User: The target is bacterial alpha-D-ribose 1-methylphosphonate 5-triphosphate synthase subunit PhnG: MTETAVTEASERLSVLARMAPERISEEAEILLPALGDIEVLQSRSGLVMLPMRDTVTGTDFHLGEVLVSEAHIRLPGGTEGYGMVTGHDLERAMAMAVIDGALAAGVDVERLIRVIAEEAARQAEDDRDTLRAIEATRVDMETF

The starting nanobody is: EVQLVESGGGLVQAGGSLRLSCVASGIDIRGALMAWYRQPPGNERDWVATIAIGIPDYADSVKGRFTVSRDNAKNTLYLQMNSLEPEDTATYYCWDNRRNIWGQGTLVTVSS

Predicted starting complex, target first:
Amino acid sequence: MTETAVTEASERLSVLARMAPERISEEAEILLPALGDIEVLQSRSGLVMLPMRDTVTGTDFHLGEVLVSEAHIRLPGGTEGYGMVTGHDLERAMAMAVIDGALAAGVDVERLIRVIAEEAARQAEDDRDTLRAIEATRVDMETF
Amino acid sequence: EVQLVESGGGLVQAGGSLRLSCVASGIDIRGALMAWYRQPPGNERDWVATIAIGIPDYADSVKGRFTVSRDNAKNTLYLQMNSLEPEDTATYYCWDNRRNIWGQGTLVTVSS
Repeated sequence: MTETAVTEASERLSVLARMAPERISEEAEILLPALGDIEVLQSRSGLVMLPMRDTVTGTDFHLGEVLVSEAHIRLPGGTEGYGMVTGHDLERAMAMAVIDGALAAGVDVERLIRVIAEEAARQAEDDRDTLRAIEATRVDMETF
Repeated sequence: EVQLVESGGGLVQAGGSLRLSCVASGIDIRGALMAWYRQPPGNERDWVATIAIGIPDYADSVKGRFTVSRDNAKNTLYLQMNSLEPEDTATYYCWDNRRNIWGQGTLVTVSS
């Protein structure tokens, strides 16, 4: 993971969604003095249904429900921040909104990009370690 | 073992002030989304204020008069209530969002 890859909003959201809960809250709290009086526009959890249509009958049905937590904030200058994560995790959604708003407002950007890039690298290494363990198991099973 | 315990309620004259405390045990409230609700006599429980990541949000009826805050070292949520009005008379409850846990409440009575 490079700093360039981390500047994409969707990649930042993916990294923040997997960051340790106490770590992302701490990073958001560090930003608060510089951001001023934040207005909360929305903070909620809700179910999002995935509709599906049977092409033979034309009947709609639901594939499943996904619980989502959202936070939407406005900074004093009018810049907005948004956070969203699957699950019941309103605290993470709010922390993500704070970080998103800070980046959009140009607050502490270089540090935040570095923190996110370091976390992305950690997550990628963990993912590779998991894949190595899975592949080692599969090889053993294939010999019989 | 997980508990929220409110205190600081009482009788106060209109225009007065009170500070409510909510002490948490069995959980760490750092970074948690926590809120104050109130239930006026004979009515439903109403949202008063929320704090998440140090960011407060308030019901319109209490903006500018009430302040929610948190002391992580004492694991305690506070509600500072100023310029109290008789309409603020209610039982005040502390709430933790993640575990959906309520305290038992503390009564605030504002006399004219």

Advisor: All structures and binding effects here are computed estimates, untested by experiment.

User: Numbering sequentially along each chain, binder Gly31 grazes target Ser25, Glu29 and Glu91, and binder Ala52 rests on target Met94. Verdict on G31I/A52V?

Advisor: Predicted beneficial, making this the incumbent. Ile31 meets target Glu22 and Ser25, and Val52 adds target Glu91. Binder Arg70 and Arg98 gain salt bridges to target Glu29 and Asp89, respectively. Fuller packing may help, though neither substitution is isolated.

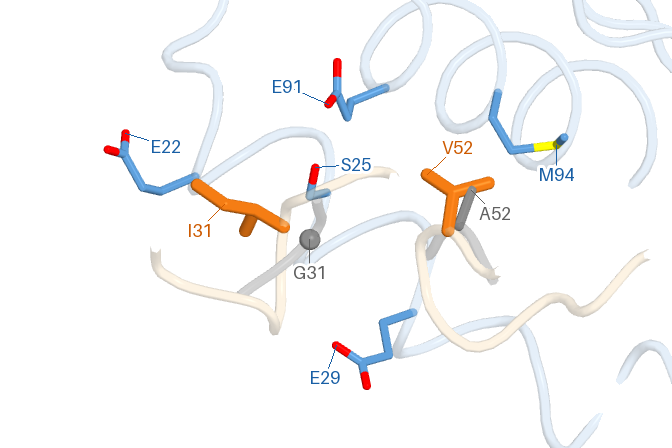
G31I/A52V near target Ser25, Glu91 and Met94, with old side chains gray, new ones orange and target residues blue. Throughout, dashed lines are the polar contacts of just the one model drawn; the text goes by what most predictions agree on, which may be fewer bonds.

User: Binder Asp57 touches target Val40, and binder Asn97 has a backbone hydrogen bond with target His88. How would binding shift with D57N/N97S?

Advisor: It is predicted to weaken sharply. No reliable pose emerges, so contacts cannot explain the loss.

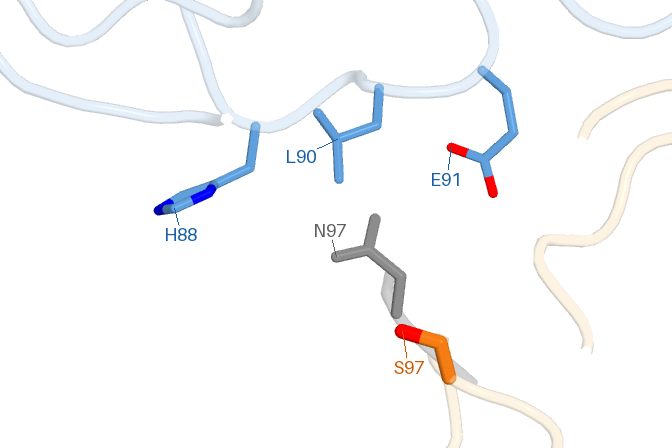
N97S beside target His88, Leu90 and Glu91.

User: Binder Ile53 contacts target Ala28, Glu29, Met94 and Ala95, while Ile55 contacts target Leu32, Ile38 and Met94. How would I53V/I55Y/D57W change engagement?

Advisor: It greatly weakens modeled engagement, leaving the pose uncertain. Two bulky aromatics may crowd this largely nonpolar patch while valine underfills it.

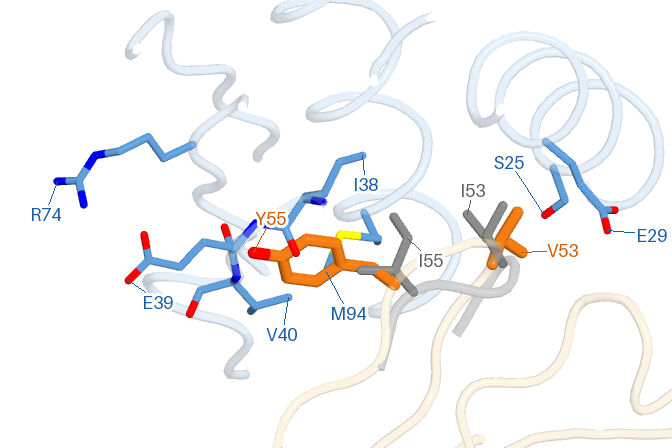
I53V/I55Y laid onto the incumbent's pose, near target Glu29, Ile38 and Met94.

User: Binder Leu33 lies against target Leu90 and Glu91, with a backbone hydrogen bond to the latter, and Gly54 skims target Leu32. Is L33E/I53N/G54T worth it?

Advisor: Probably not; binding is predicted to fall steeply, with no dependable pose. Putting polar groups in place of two hydrophobic contact residues is a plausible cause.

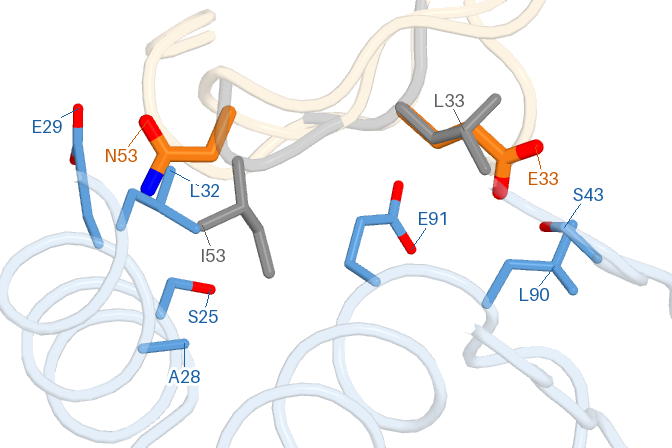
L33E/I53N laid onto the incumbent's pose, near target Ala28, Leu90 and Glu91.

User: Binder Ile31 sits on target Glu22 and Ser25. Does binding get worse or better with I31L/L33F/I53V?

Advisor: Much worse, by prediction. Phe33 preserves leucine's contacts, but Leu31 loses target Ser25 and Val53 loses target Ala28 and Glu29, suggesting a looser hold on that helix.

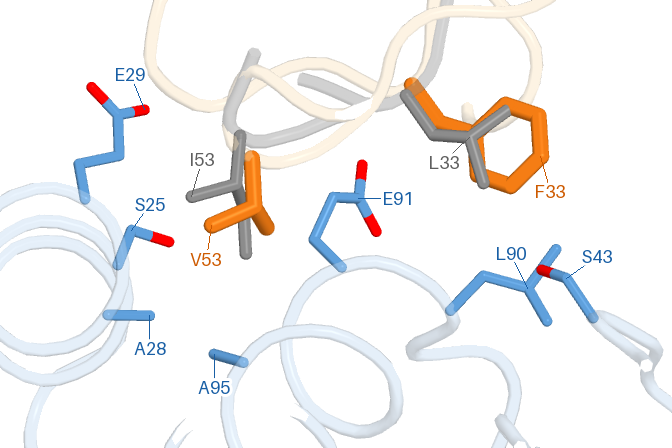
L33F/I53V with target Ala28, Glu29, Leu90 and Glu91.

User: Verdict on L33Q/I53V, replacing the binder's leucine on target Leu90 and its isoleucine on target Met94?

Advisor: Strongly detrimental in the model, with no trustworthy pose. Both substitutions remove hydrophobic surface, which may account for it.

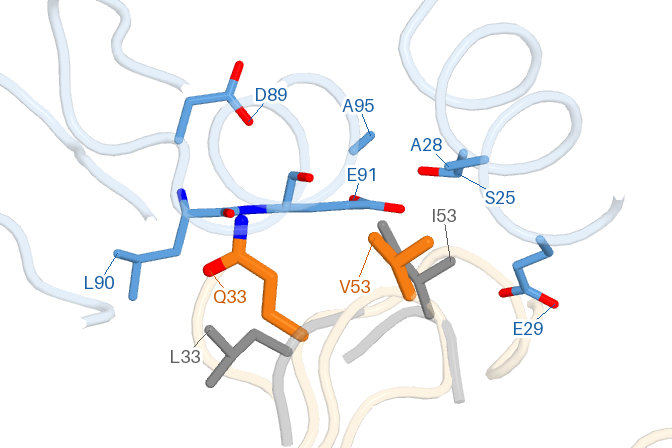
L33Q/I53V near target Ala28, Leu90 and Ala95.

User: Binder Ile31 touches target Glu22 and Ser25, and Val52 touches target Glu91 and Met94. How would binding shift with I31H/V52H?

Advisor: Little shift is expected, so the incumbent stays. His31 hydrogen-bonds to target Glu29 and His52 to the backbone of target Leu90. Losing the contact with target Val40 and the salt bridge to target Asp89 may offset those gains.

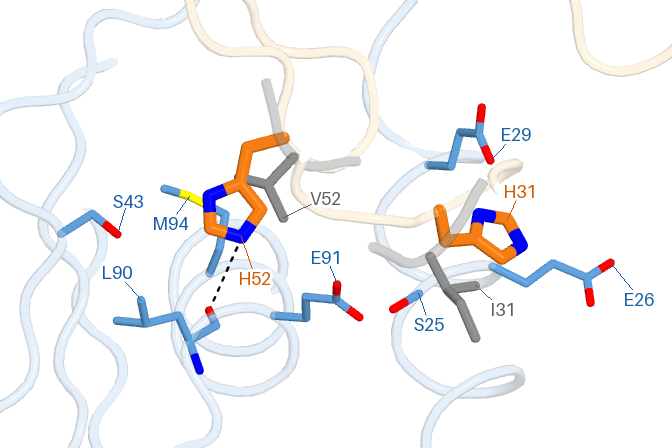
I31H/V52H among target Glu26, Glu29, Leu90 and Met94.

User: Binder Asp28 has no stable contact, Ile31 meets target Glu22 and Ser25, and Ile53 spans the target helices bearing Ala28 and Met94. How would D28T/I31G/I53Y change engagement?

Advisor: It strengthens predicted engagement and becomes the incumbent. Tyr53 keeps isoleucine's packing and hydrogen-bonds to target Ser25 and the backbone of target Glu91. Binder Arg30 gains a salt bridge to target Glu29. Thr28 and Gly31 contribute little contact, so tyrosine is a plausible contributor, though it is not tested alone.

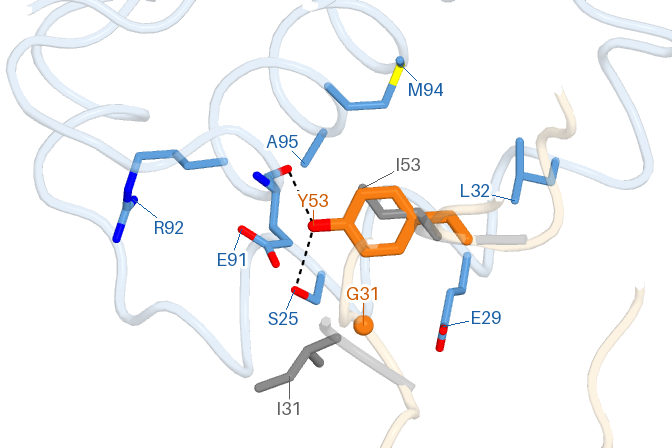
I31G/I53Y with target Ser25, Glu29, Glu91 and Met94.

User: Binder Gly31 only brushes target Ser25, Glu29 and Glu91, and Asn97 now just grazes target His88, Leu90 and Glu91. Is G31S/N97D worth it?

Advisor: Probably, yes. A gain is predicted, and both substitutions carry forward. Ser31 remains peripheral, while Asp97 packs against and hydrogen-bonds to target His88, perhaps because a carboxylate suits the imidazole. Binder Arg70 loses its salt bridge.

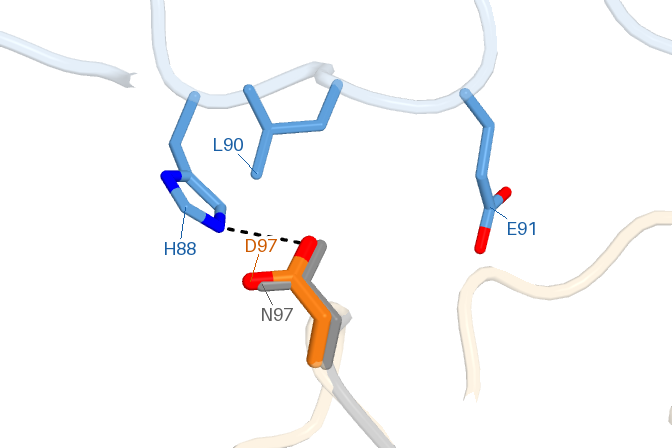
N97D beside target His88, Leu90 and Glu91.

User: Binder Val52 contacts target Glu91 and Met94, and Arg98 pairs with target Asp89 and Glu91. Is binding worse or better with V52I/R98S?

Advisor: Worse, the prediction says. Ile52 retains only target Met94, and Ser98 has no lasting contact. Losing the positive charge beside two target acids is a likely cost.

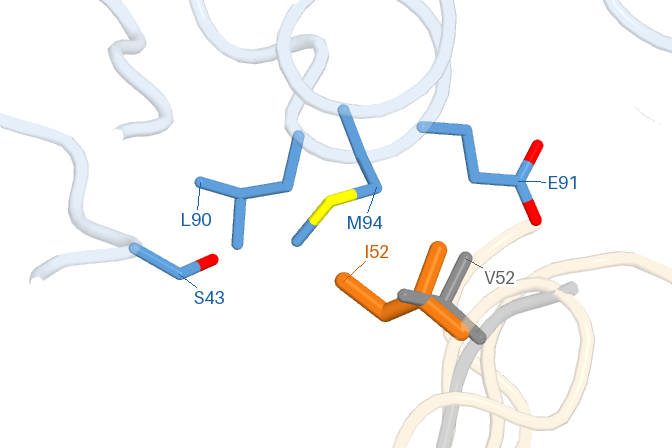
V52I near target Leu90, Glu91 and Met94.

User: Binder Arg30 pairs with target Glu29, and Tyr53 hydrogen-bonds to target Ser25 and Glu91. Verdict on R30G/Y53S?

Advisor: Predicted to be severely detrimental. Gly30 loses contact, and Ser53 scarcely reaches the target. Binder Ser31 gains a hydrogen bond to target Glu91, but binder Leu33 loses its own. The small replacements probably leave too much surface uncovered.

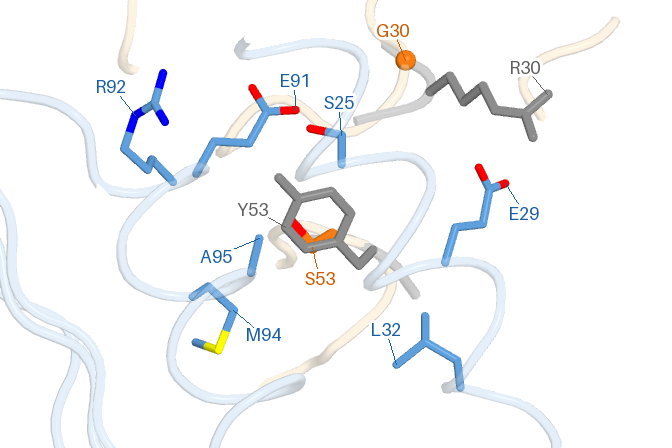
R30G/Y53S with target Ser25, Glu29, Glu91 and Met94.

User: How would binding shift if those same binder residues took on R30L/Y53P?

Advisor: It is expected to weaken drastically, and no convincing pose is found. Leucine cannot form the salt bridge, and proline lacks tyrosine's reach and may distort the loop.

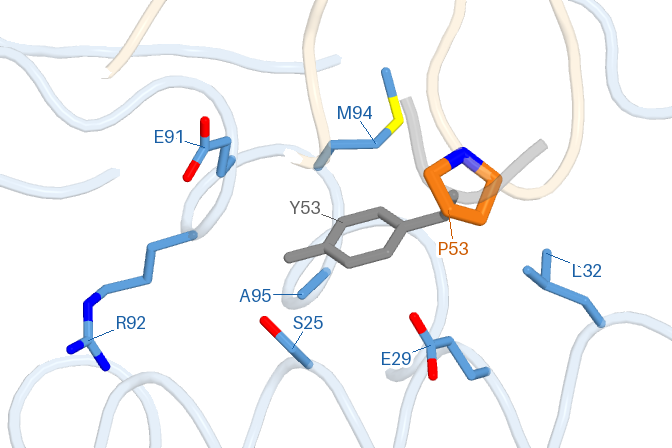
Y53P laid onto the incumbent's pose, near target Ser25, Glu91 and Met94.

User: Binder Leu33 rests on target Leu90 and has a backbone hydrogen bond with target Glu91, while binder Gly54 has no steady partner. How would L33Y/G54T change engagement?

Advisor: It strengthens computed engagement, giving a new incumbent. Tyr33 keeps those contacts, packs against target Glu91 and hydrogen-bonds to target Ser43, while Thr54 merely grazes target Leu32. Binder Ser31 now bonds to target Glu29, and Tyr53 trades that residue for target Ala28 and Leu32. The ring may supply packing while its hydroxyl reaches the neighboring strand, though the two substitutions are not separated.

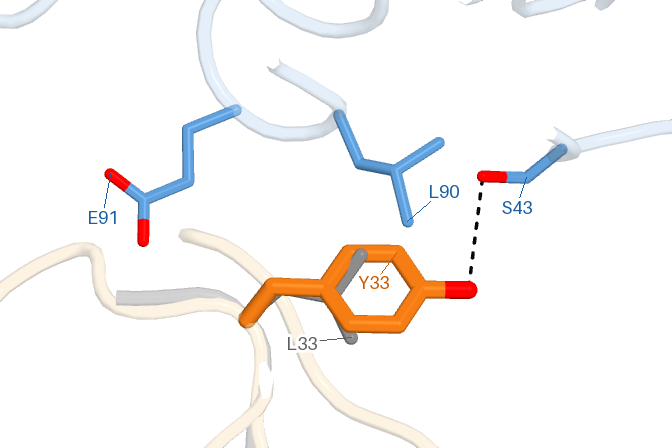
L33Y with target Ser43, Leu90 and Glu91.

User: Binder Asp57 touches target Val40, and Arg98 bridges target Asp89 and Glu91. Is D57E/R98F worth it?

Advisor: Probably not; binding is predicted to fall. Glu57 still meets target Val40, but Phe98 finds no partner and binder Ser31 loses its hydrogen bond. This again suggests that the arginine's charge matters.

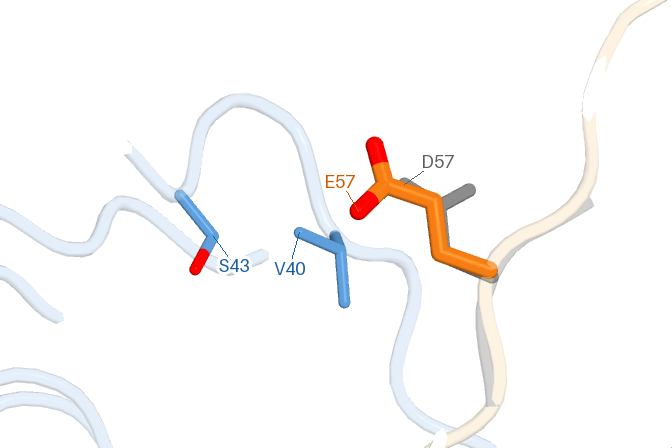
D57E beside target Val40 and Ser43.

User: Binder Arg30 pairs with target Glu29, Tyr53 spans both target helices, and Ile55 contacts target Leu32, Ile38 and Met94. Does R30Y/Y53M/I55W make binding worse or better?

Advisor: Far worse in the prediction, with no settled pose. The arginine's charge and the hydroxyl at binder position 53 are gone, and tryptophan may be too large for isoleucine's place.

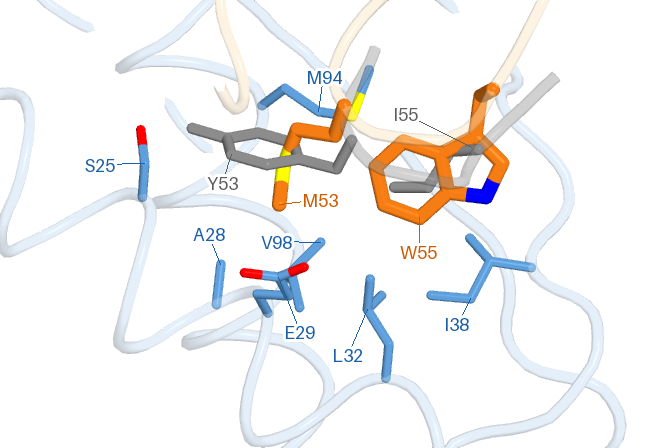
Y53M/I55W near target Ser25, Leu32, Ile38 and Met94.

User: Binder Ser31 hydrogen-bonds to target Glu29, Ala32 skims target Glu91, and Val52 contacts target Glu91 and Met94. Verdict on S31R/A32H/V52S?

Advisor: Roughly neutral as modeled, so the incumbent stands. Arg31 touches target Ser25 and forms a salt bridge with target Glu29, His32 stays marginal, and Ser52 keeps only target Met94. The gain and loss may cancel.

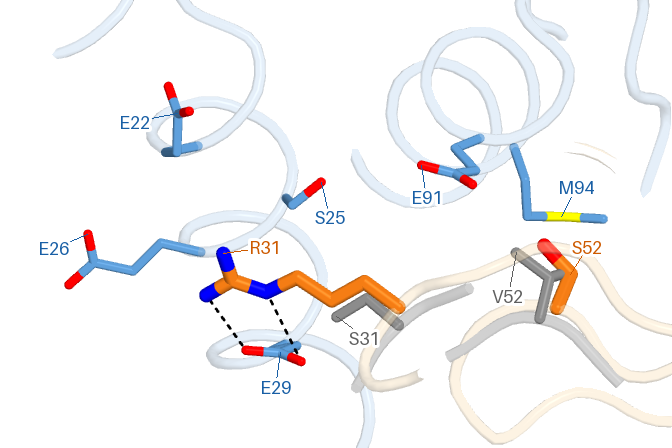
S31R/V52S with target Ser25, Glu29, Glu91 and Met94.

User: Binder Tyr53 hydrogen-bonds to target Ser25 and Glu91, and Asp97 to target His88. How would Y53W/D97L change engagement?

Advisor: It weakens predicted engagement. Trp53 still packs broadly but lacks tyrosine's hydrogen bonds, Leu97 leaves target His88, and binder Tyr33 loses its hydrogen bonds too. Bulk apparently cannot replace these polar contacts.

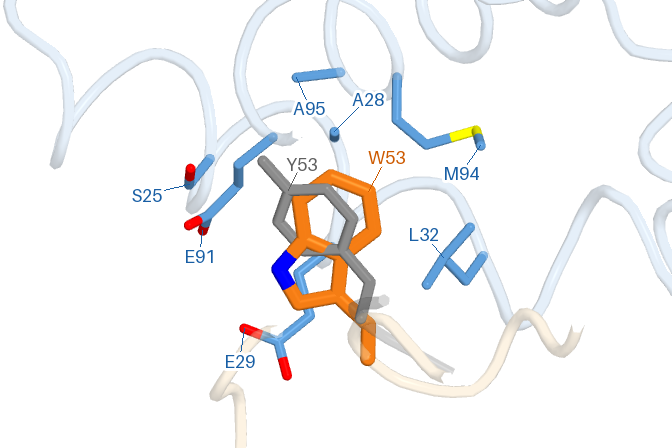
Y53W among target Ser25, Leu32, Glu91 and Met94.

User: Which design is best overall?

Advisor: The incumbent formed by L33Y/G54T, which is predicted to bind far better than the start and has a confidently modeled interface. It carries D28T/G31S/L33Y/A52V/I53Y/G54T/N97D: EVQLVESGGGLVQAGGSLRLSCVASGITIRSAYMAWYRQPPGNERDWVATIVYTIPDYADSVKGRFTVSRDNAKNTLYLQMNSLEPEDTATYYCWDDRRNIWGQGTLVTVSS

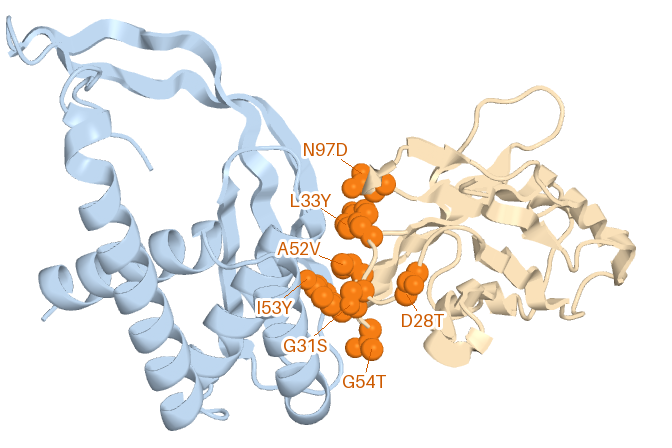
The final complex, target pale blue and binder pale orange, with side chains that differ from the start as orange spheres.

User: What does this target want from a binder?

Advisor: The predictions favor a hydrophobic center anchored by hydrogen bonds. Binder Tyr53 spans two target helices, bonding to Ser25 on one and the Glu91 backbone on the other. Binder Tyr33 covers target Leu90 and reaches target Ser43, while the aliphatic binder residues Val52 and Ile55 pack around target Met94.

At the edges, they favor complementary polar groups: binder Arg30 and Ser31 facing target Glu29, Arg98 facing target Asp89 and Glu91, and Asp97 facing target His88. Binder positions 31 and 52 appear fairly tolerant.

They disfavor shrinking binder position 53 or losing its hydroxyl, glutamate or glutamine at 33, large aromatics at 55, and removing either arginine. Every design replacing binder Asp57 also fares worse. Because the substitutions all come in combinations, each preference remains an inference.